Interviewer: An arginine on a target loop, met by acidic binder side chains, marks this site on bacterial ribosomal RNA large subunit methyltransferase H.

The target sequence is: MRLWVLAIGSKMPAWVEAGVAEYSARMPPQLRVEWRGLPLARRGRSGDPVRWRREEGERILAATPAGAERIALEVNGRNLDSEALAQRIDTWFHSGRDVALWVGGPDGLDPALQPDWRWSLSPLTLAHPVVRVVLAEQLYRAWSIQAGLPYHRGGEE

The starting 64-residue minibinder is: MFNKAQIQYFYDLLEENDDDAELAIENFVIFFLGMRPKDAKEPKPELYKIYKEYLKEKKKKKKQ

Predicted structure:
Amino acid sequence: MRLWVLAIGSKMPAWVEAGVAEYSARMPPQLRVEWRGLPLARRGRSGDPVRWRREEGERILAATPAGAERIALEVNGRNLDSEALAQRIDTWFHSGRDVALWVGGPDGLDPALQPDWRWSLSPLTLAHPVVRVVLAEQLYRAWSIQAGLPYHRGGEE
Amino acid sequence: MFNKAQIQYFYDLLEENDDDAELAIENFVIFFLGMRPKDAKEPKPELYKIYKEYLKEKKKKKKQ
Repeated sequence: MRLWVLAIGSKMPAWVEAGVAEYSARMPPQLRVEWRGLPLARRGRSGDPVRWRREEGERILAATPAGAERIALEVNGRNLDSEALAQRIDTWFHSGRDVALWVGGPDGLDPALQPDWRWSLSPLTLAHPVVRVVLAEQLYRAWSIQAGLPYHRGGEE
Repeated sequence: MFNKAQIQYFYDLLEENDDDAELAIENFVIFFLGMRPKDAKEPKPELYKIYKEYLKEKKKKKKQ
């Protein structure tokens, strides 16, 4: 199976790409993480976020593998602690079904998109490039819990 | 104003977007500066200056 991260913004600063690569490379072959940056909709002089979100949403849908579990990263989604995310990782590891994580642009995801569920990475507002690094690190942390690796210290003092 | 790594990121955006300055500026403003393009009045002149340097450097490479 592949865990697809479909994110608006086809190029990030080098430190972001290095951080994402660092944690993504630690994932096991059964949970291979594939990052795909998608073009930002042209803003121009127009102030029409509805159109920009729609264009970006169409690119996300076109990139989403058929039959994949669809998960939208949104602030108002479900909050998961590290143990809850680890249970999701365990399910993905054993199911073999592809997963697509949707990361929207600066104006958010098109509300017409129909994910299977919504995940809130943090109640805080995070810069999009920081979201990519945090997401990569949190996926590895969740894997480390399931694999019994010493990386995570859940339940510690 | 921008350091070498930040200028290189802007160059990478230009290459990614077929040397389209407007798209590269929009991406840079959004993803590096954390601003909406409509709010980025002050950095745009500097970015166009860097774009001109990029085109100059690209012409030098073609000559070699």

How do they meet?

Designer: Every structure and outcome here is predicted by a model, and none is measured. The binder's first helix lies along target residues S10 to P13. Its second helix covers target L40, R42, R43 and G44, and reaches G9, M12, P106 and H128. The arginine is R42, which pairs with binder D20 and E22. Each trial makes substitutions in the best binder so far, called the reference.

Interviewer: What does E22A/I30G do in the second helix?

Designer: Predicted binding is much weaker, and no reliable pose emerges. Alanine cannot keep the salt bridge to target R42, while glycine removes the side chain resting on target L40 and P106 and may loosen the helix. Either substitution could be responsible.

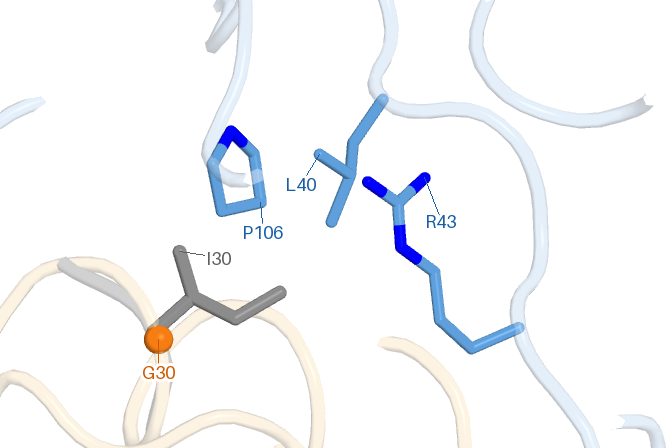
I30G is overlaid on the earlier design's pose, with the old side chain gray, the new residue orange, and target L40, R43 and P106 blue. Each close-up shows one of several predicted models, with close polar atoms joined by dashes; the text counts only contacts that most of the models share.

Interviewer: And E16Q, in the first helix?

Designer: It is expected to hurt. Binder E16 touches and hydrogen bonds to target S10. A neutral amide may accept that bond less well than a carboxylate, though the variant's placement is too uncertain to tell.

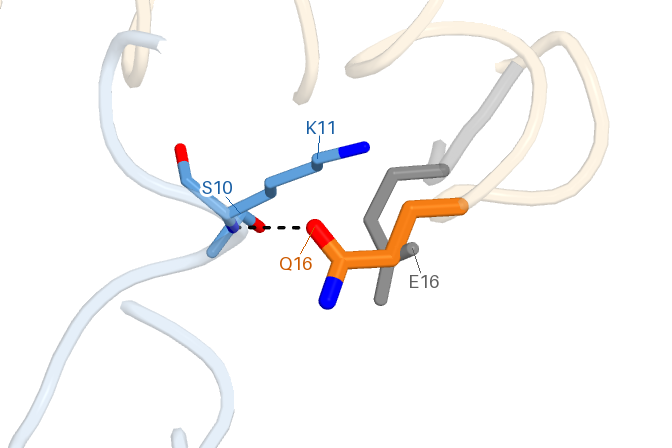
E16Q is shown with target S10 and K11.

Interviewer: What about L13Q, a turn away?

Designer: It comes out far behind in the prediction. Binder L13 lies against target K11, and the variant has no dependable pose. Lysine has a long hydrocarbon stem, which plausibly suits leucine better than polar glutamine.

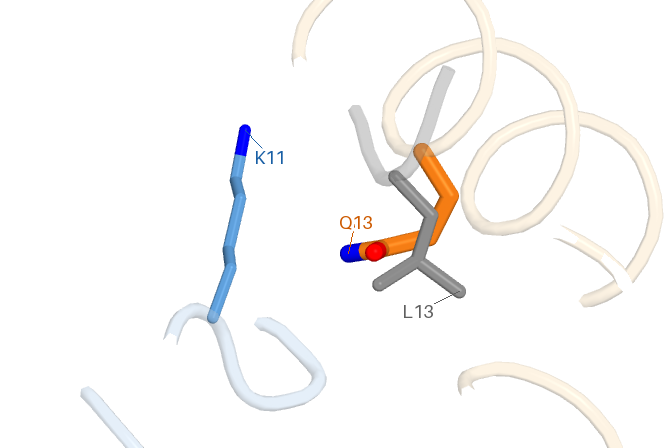
L13Q appears beside target K11.

Interviewer: How does N27F fare?

Designer: This is a much poorer predicted binder. In the reference, N27 on the second helix touches target L40. A phenyl ring may be too bulky there, but without a trustworthy pose that remains a guess.

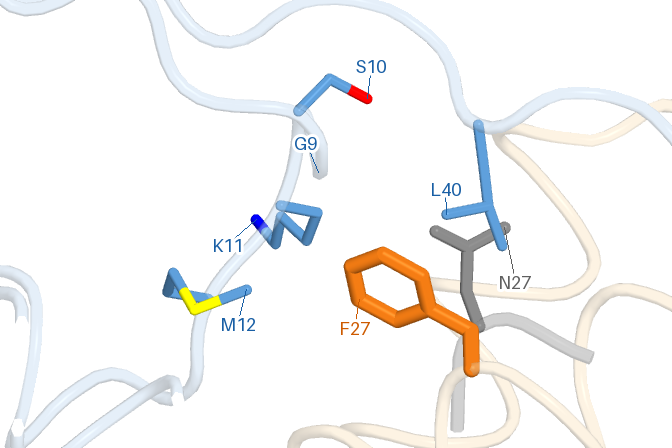
N27F is drawn with target G9, S10, K11, M12 and L40.

Interviewer: What happens with Y9D/D20H?

Designer: The pair is expected to reduce affinity, and its position on the target is uncertain. Binder Y9 lies across target K11, M12 and P13 and hydrogen bonds to the K11 backbone, while D20, in a binder loop, pairs with target R42. Losing either the ring or the loop's charge could explain the result.

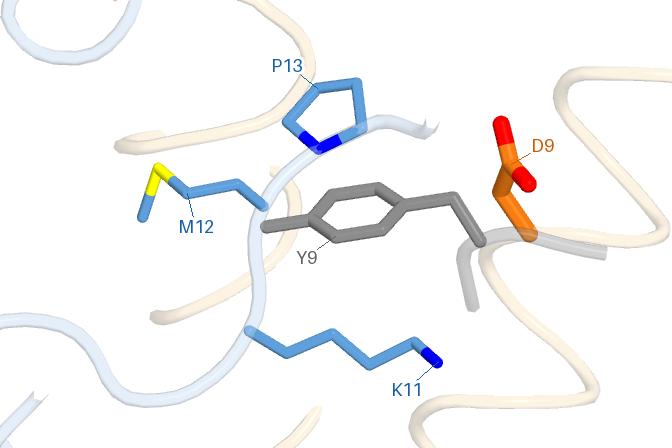
Y9D is shown with target K11, M12 and P13.

Interviewer: And L23Y/P37V/K62G?

Designer: Predicted binding is stronger, and this becomes the reference. Binder L23 rests only on target R42, whereas tyrosine also reaches target L40 and hydrogen bonds to its backbone. In the third helix, V37 touches target R43 as proline does, and position 62 has no lasting target contact either way. Binder I30 also gains contact with R43. Tyrosine is a plausible cause, but the trial does not isolate it.

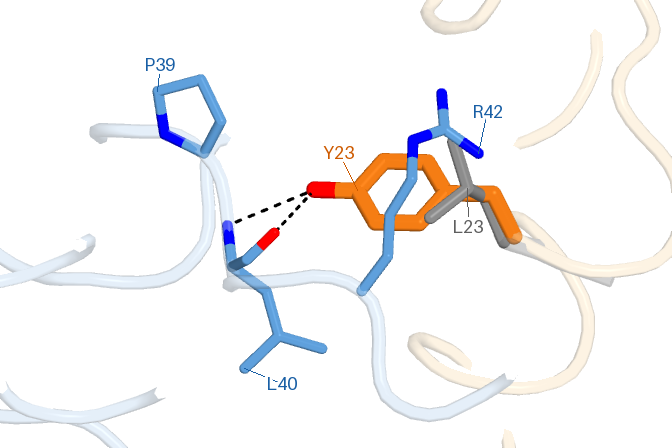
L23Y appears with target P39, L40 and R42.

Interviewer: What does Y9F do?

Designer: It comes out behind in the prediction. The ring still covers target K11, M12 and P13, but the hydrogen bond to the K11 backbone disappears. Since only the hydroxyl is removed, that bond probably matters.

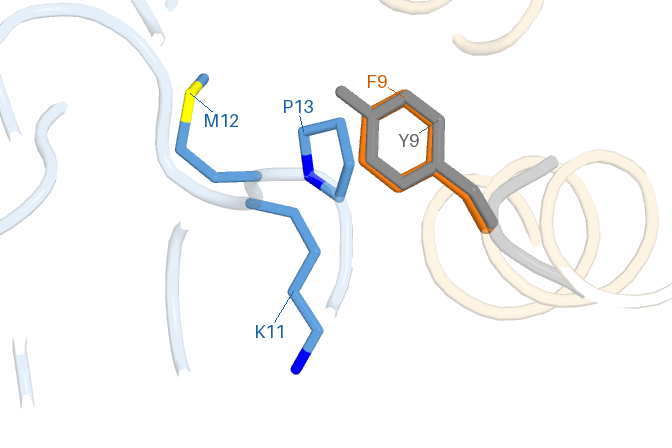
Y9F is drawn beside target K11, M12 and P13.

Interviewer: How about Y23F/E26L?

Designer: That is expected to hurt badly, and it leaves no reliable pose. Binder Y23 bonds to the backbone of target L40, and binder E26 to that of R43 and G44. Neither new side chain can hydrogen bond, so the binder probably loses its polar hold on this loop.

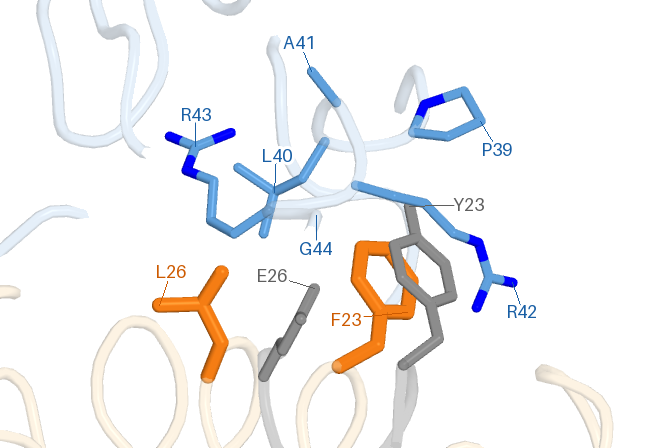
Y23F/E26L is shown along target P39 through G44.

Interviewer: What comes of Y9F/Y23A/V37P?

Designer: Predicted binding is far weaker. Binder F9 again lacks the bond to target K11, and A23 keeps target R42 but loses L40. Binder P37 and I30 both come away from target R43. A new salt bridge from binder E26 to R42 apparently cannot offset these losses.

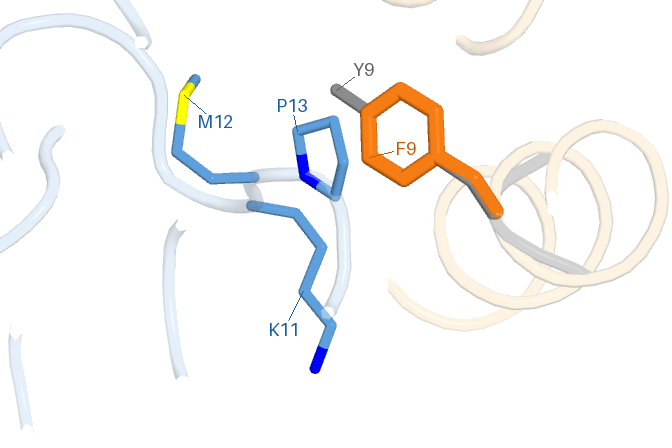
Y9F appears with target K11, M12 and P13.

Interviewer: And Y23F/V37P/G62K?

Designer: It is a poorer predicted binder. Binder F23 still lies against target L40 and R42, but without the backbone bond. Binder P37 and I30 lose target R43, and K62 makes no persistent contact. This fits a role for the Y23 hydroxyl, although the restored proline could also contribute.

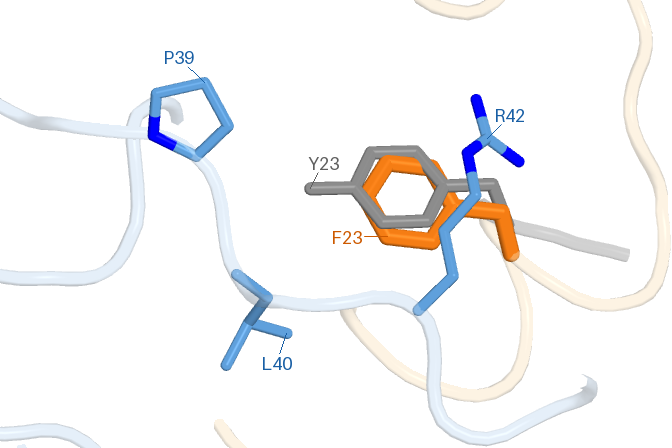
Y23F is drawn with target P39, L40 and R42.

Interviewer: Back on the first helix, what does D12V do?

Designer: It is expected to reduce affinity. Valine touches target K11 as aspartate does, but binder L13 loses K11 and I30 loses target R43. An acid may suit the nearby lysine better, and valine's branching may disturb the helix.

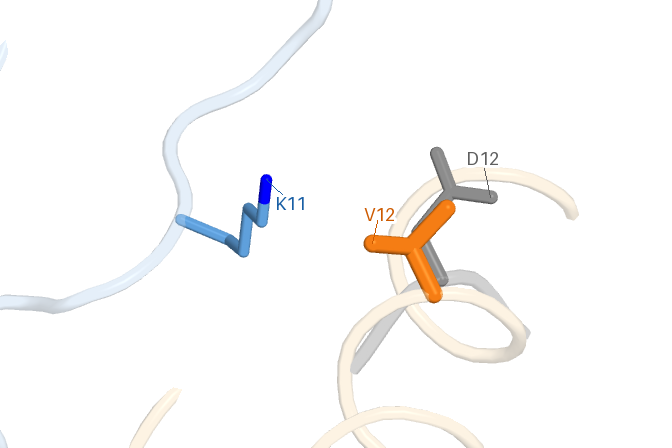
D12V is shown beside target K11.

Interviewer: How does E22S/E26D compare?

Designer: It falls behind in the prediction. Binder E22 only grazes target G44 in this reference, and serine makes no lasting contact. Binder D26 keeps its charge but loses the backbone bonds to target R43 and G44, merely brushing R43. Glutamate's extra reach seems the likelier issue.

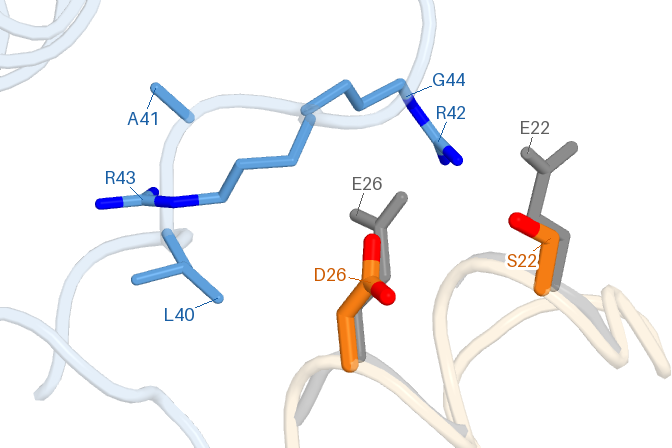
E22S/E26D appears alongside target L40 through G44.

Interviewer: What about Y23M/F31L?

Designer: Predicted binding is weaker. Methionine keeps target R42 but gives up L40 and its backbone bond. Binder F31 nestles among target G9, M12, L40 and H128, and the smaller leucine no longer reaches G9. Either loss may count, even though binder E16 regains its bond to target S10.

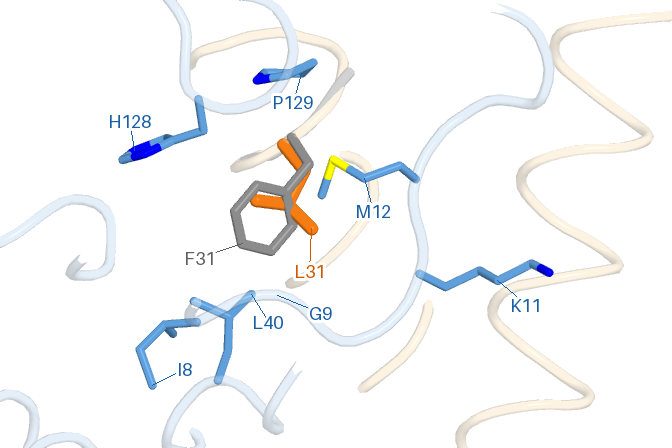
F31L is drawn among target residues including G9, M12, L40 and H128.

Interviewer: And N27L?

Designer: The substitution is expected to hurt. Leucine touches target L40 as asparagine does, but binder Y23 and I30 stop packing against L40. Together with N27F, this suggests that larger hydrophobic side chains here disturb their neighbours.

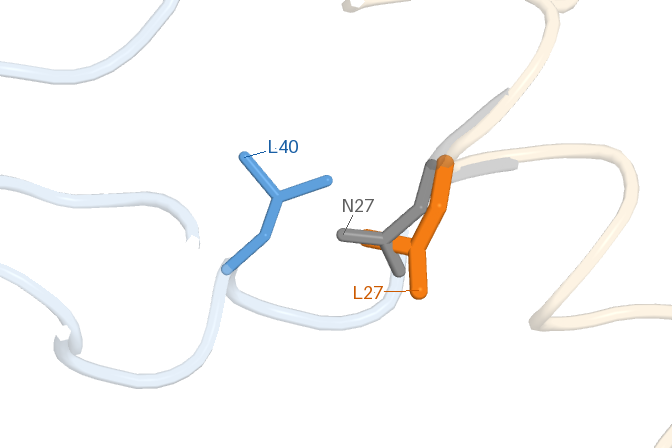
N27L is shown with target L40.

Interviewer: What happens with E22R/F31S?

Designer: It is a far poorer predicted binder, with no settled pose. Serine removes the ring that meets target G9, M12, L40 and H128, while arginine brings positive charge near target R42 and R43. Lost packing and repulsion are both plausible.

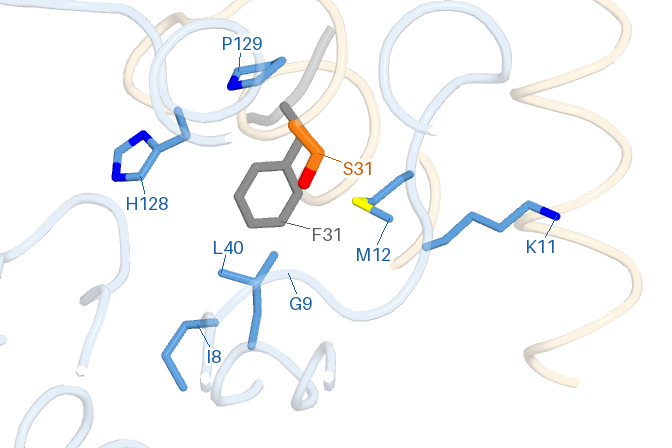
F31S appears among target residues including G9, M12, L40 and H128.

Interviewer: How does F31W fare?

Designer: It is expected to enhance affinity, and it becomes the reference. Tryptophan keeps target G9, M12, L40 and H128 and adds I8, P106 and P129. The larger ring probably fills a mostly nonpolar hollow that phenylalanine only partly occupies.

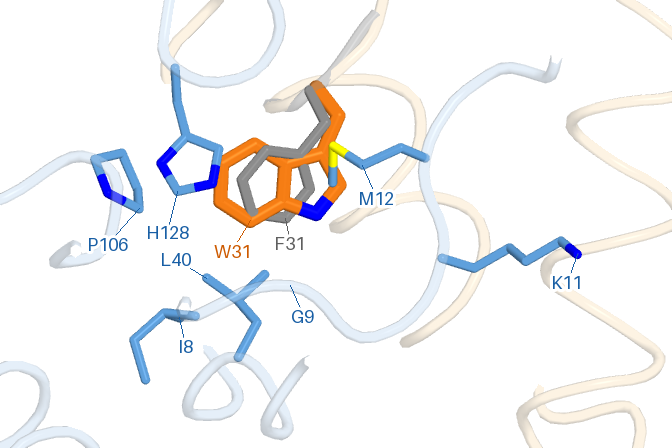
F31W is drawn with target residues including I8, M12, L40, P106 and H128.

Interviewer: And F32E/Y54W?

Designer: The pair comes out ahead in the prediction and is kept. Binder F32 has no lasting target contact, and glutamate only brushes target P13. Position 54, in the third helix, makes no persistent contact before or after. The contacts do not explain this gain.

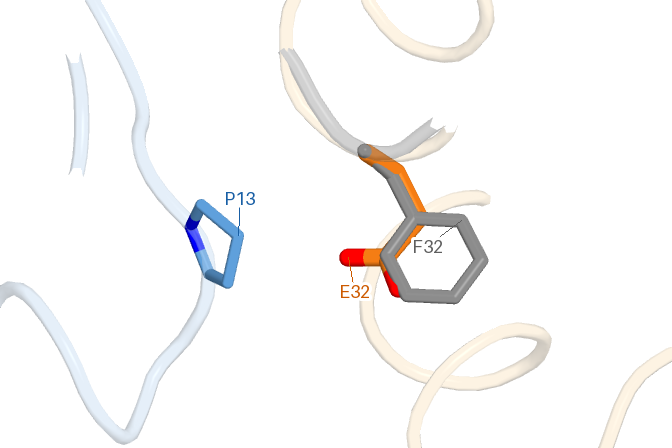
F32E is shown near target P13.

Interviewer: Which design is best overall?

Designer: The one carrying L23Y/F31W/F32E/P37V/Y54W/K62G, whose predicted binding is far stronger than the starting design's, with a confidently modelled interface.

Its sequence is: MFNKAQIQYFYDLLEENDDDAEYAIENFVIWELGMRVKDAKEPKPELYKIYKEWLKEKKKKGKQ

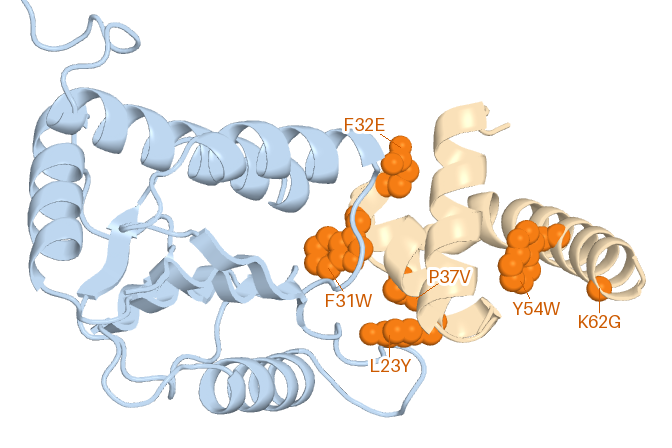
The final complex shows the target in pale blue and the binder in pale orange, with side chains that differ from the start as orange spheres.

Interviewer: What does this target want from a binder?

Designer: The predictions favor a large aromatic residue at binder position 31, with tryptophan reaching target I8, M12, L40, P106 and H128. They also favor side chains that hydrogen bond to the backbone of the target's loops: binder Y9 to K11, Y23 to L40, and E26 to R43 and G44. The evidence is cleanest for Y9, since the others change only in combination.

Around these, they favor binder D12 and L13 against target K11, an acidic D20 near target R42, and nonpolar I30 and V37 against target L40 and R43 respectively, though positions 20, 30 and 37 are never varied alone. They disfavor removing the tyrosine hydroxyls, shortening binder E26, shrinking positions 30 or 31, placing glutamine at 13 or 16, and putting a bulky hydrophobic residue at 27.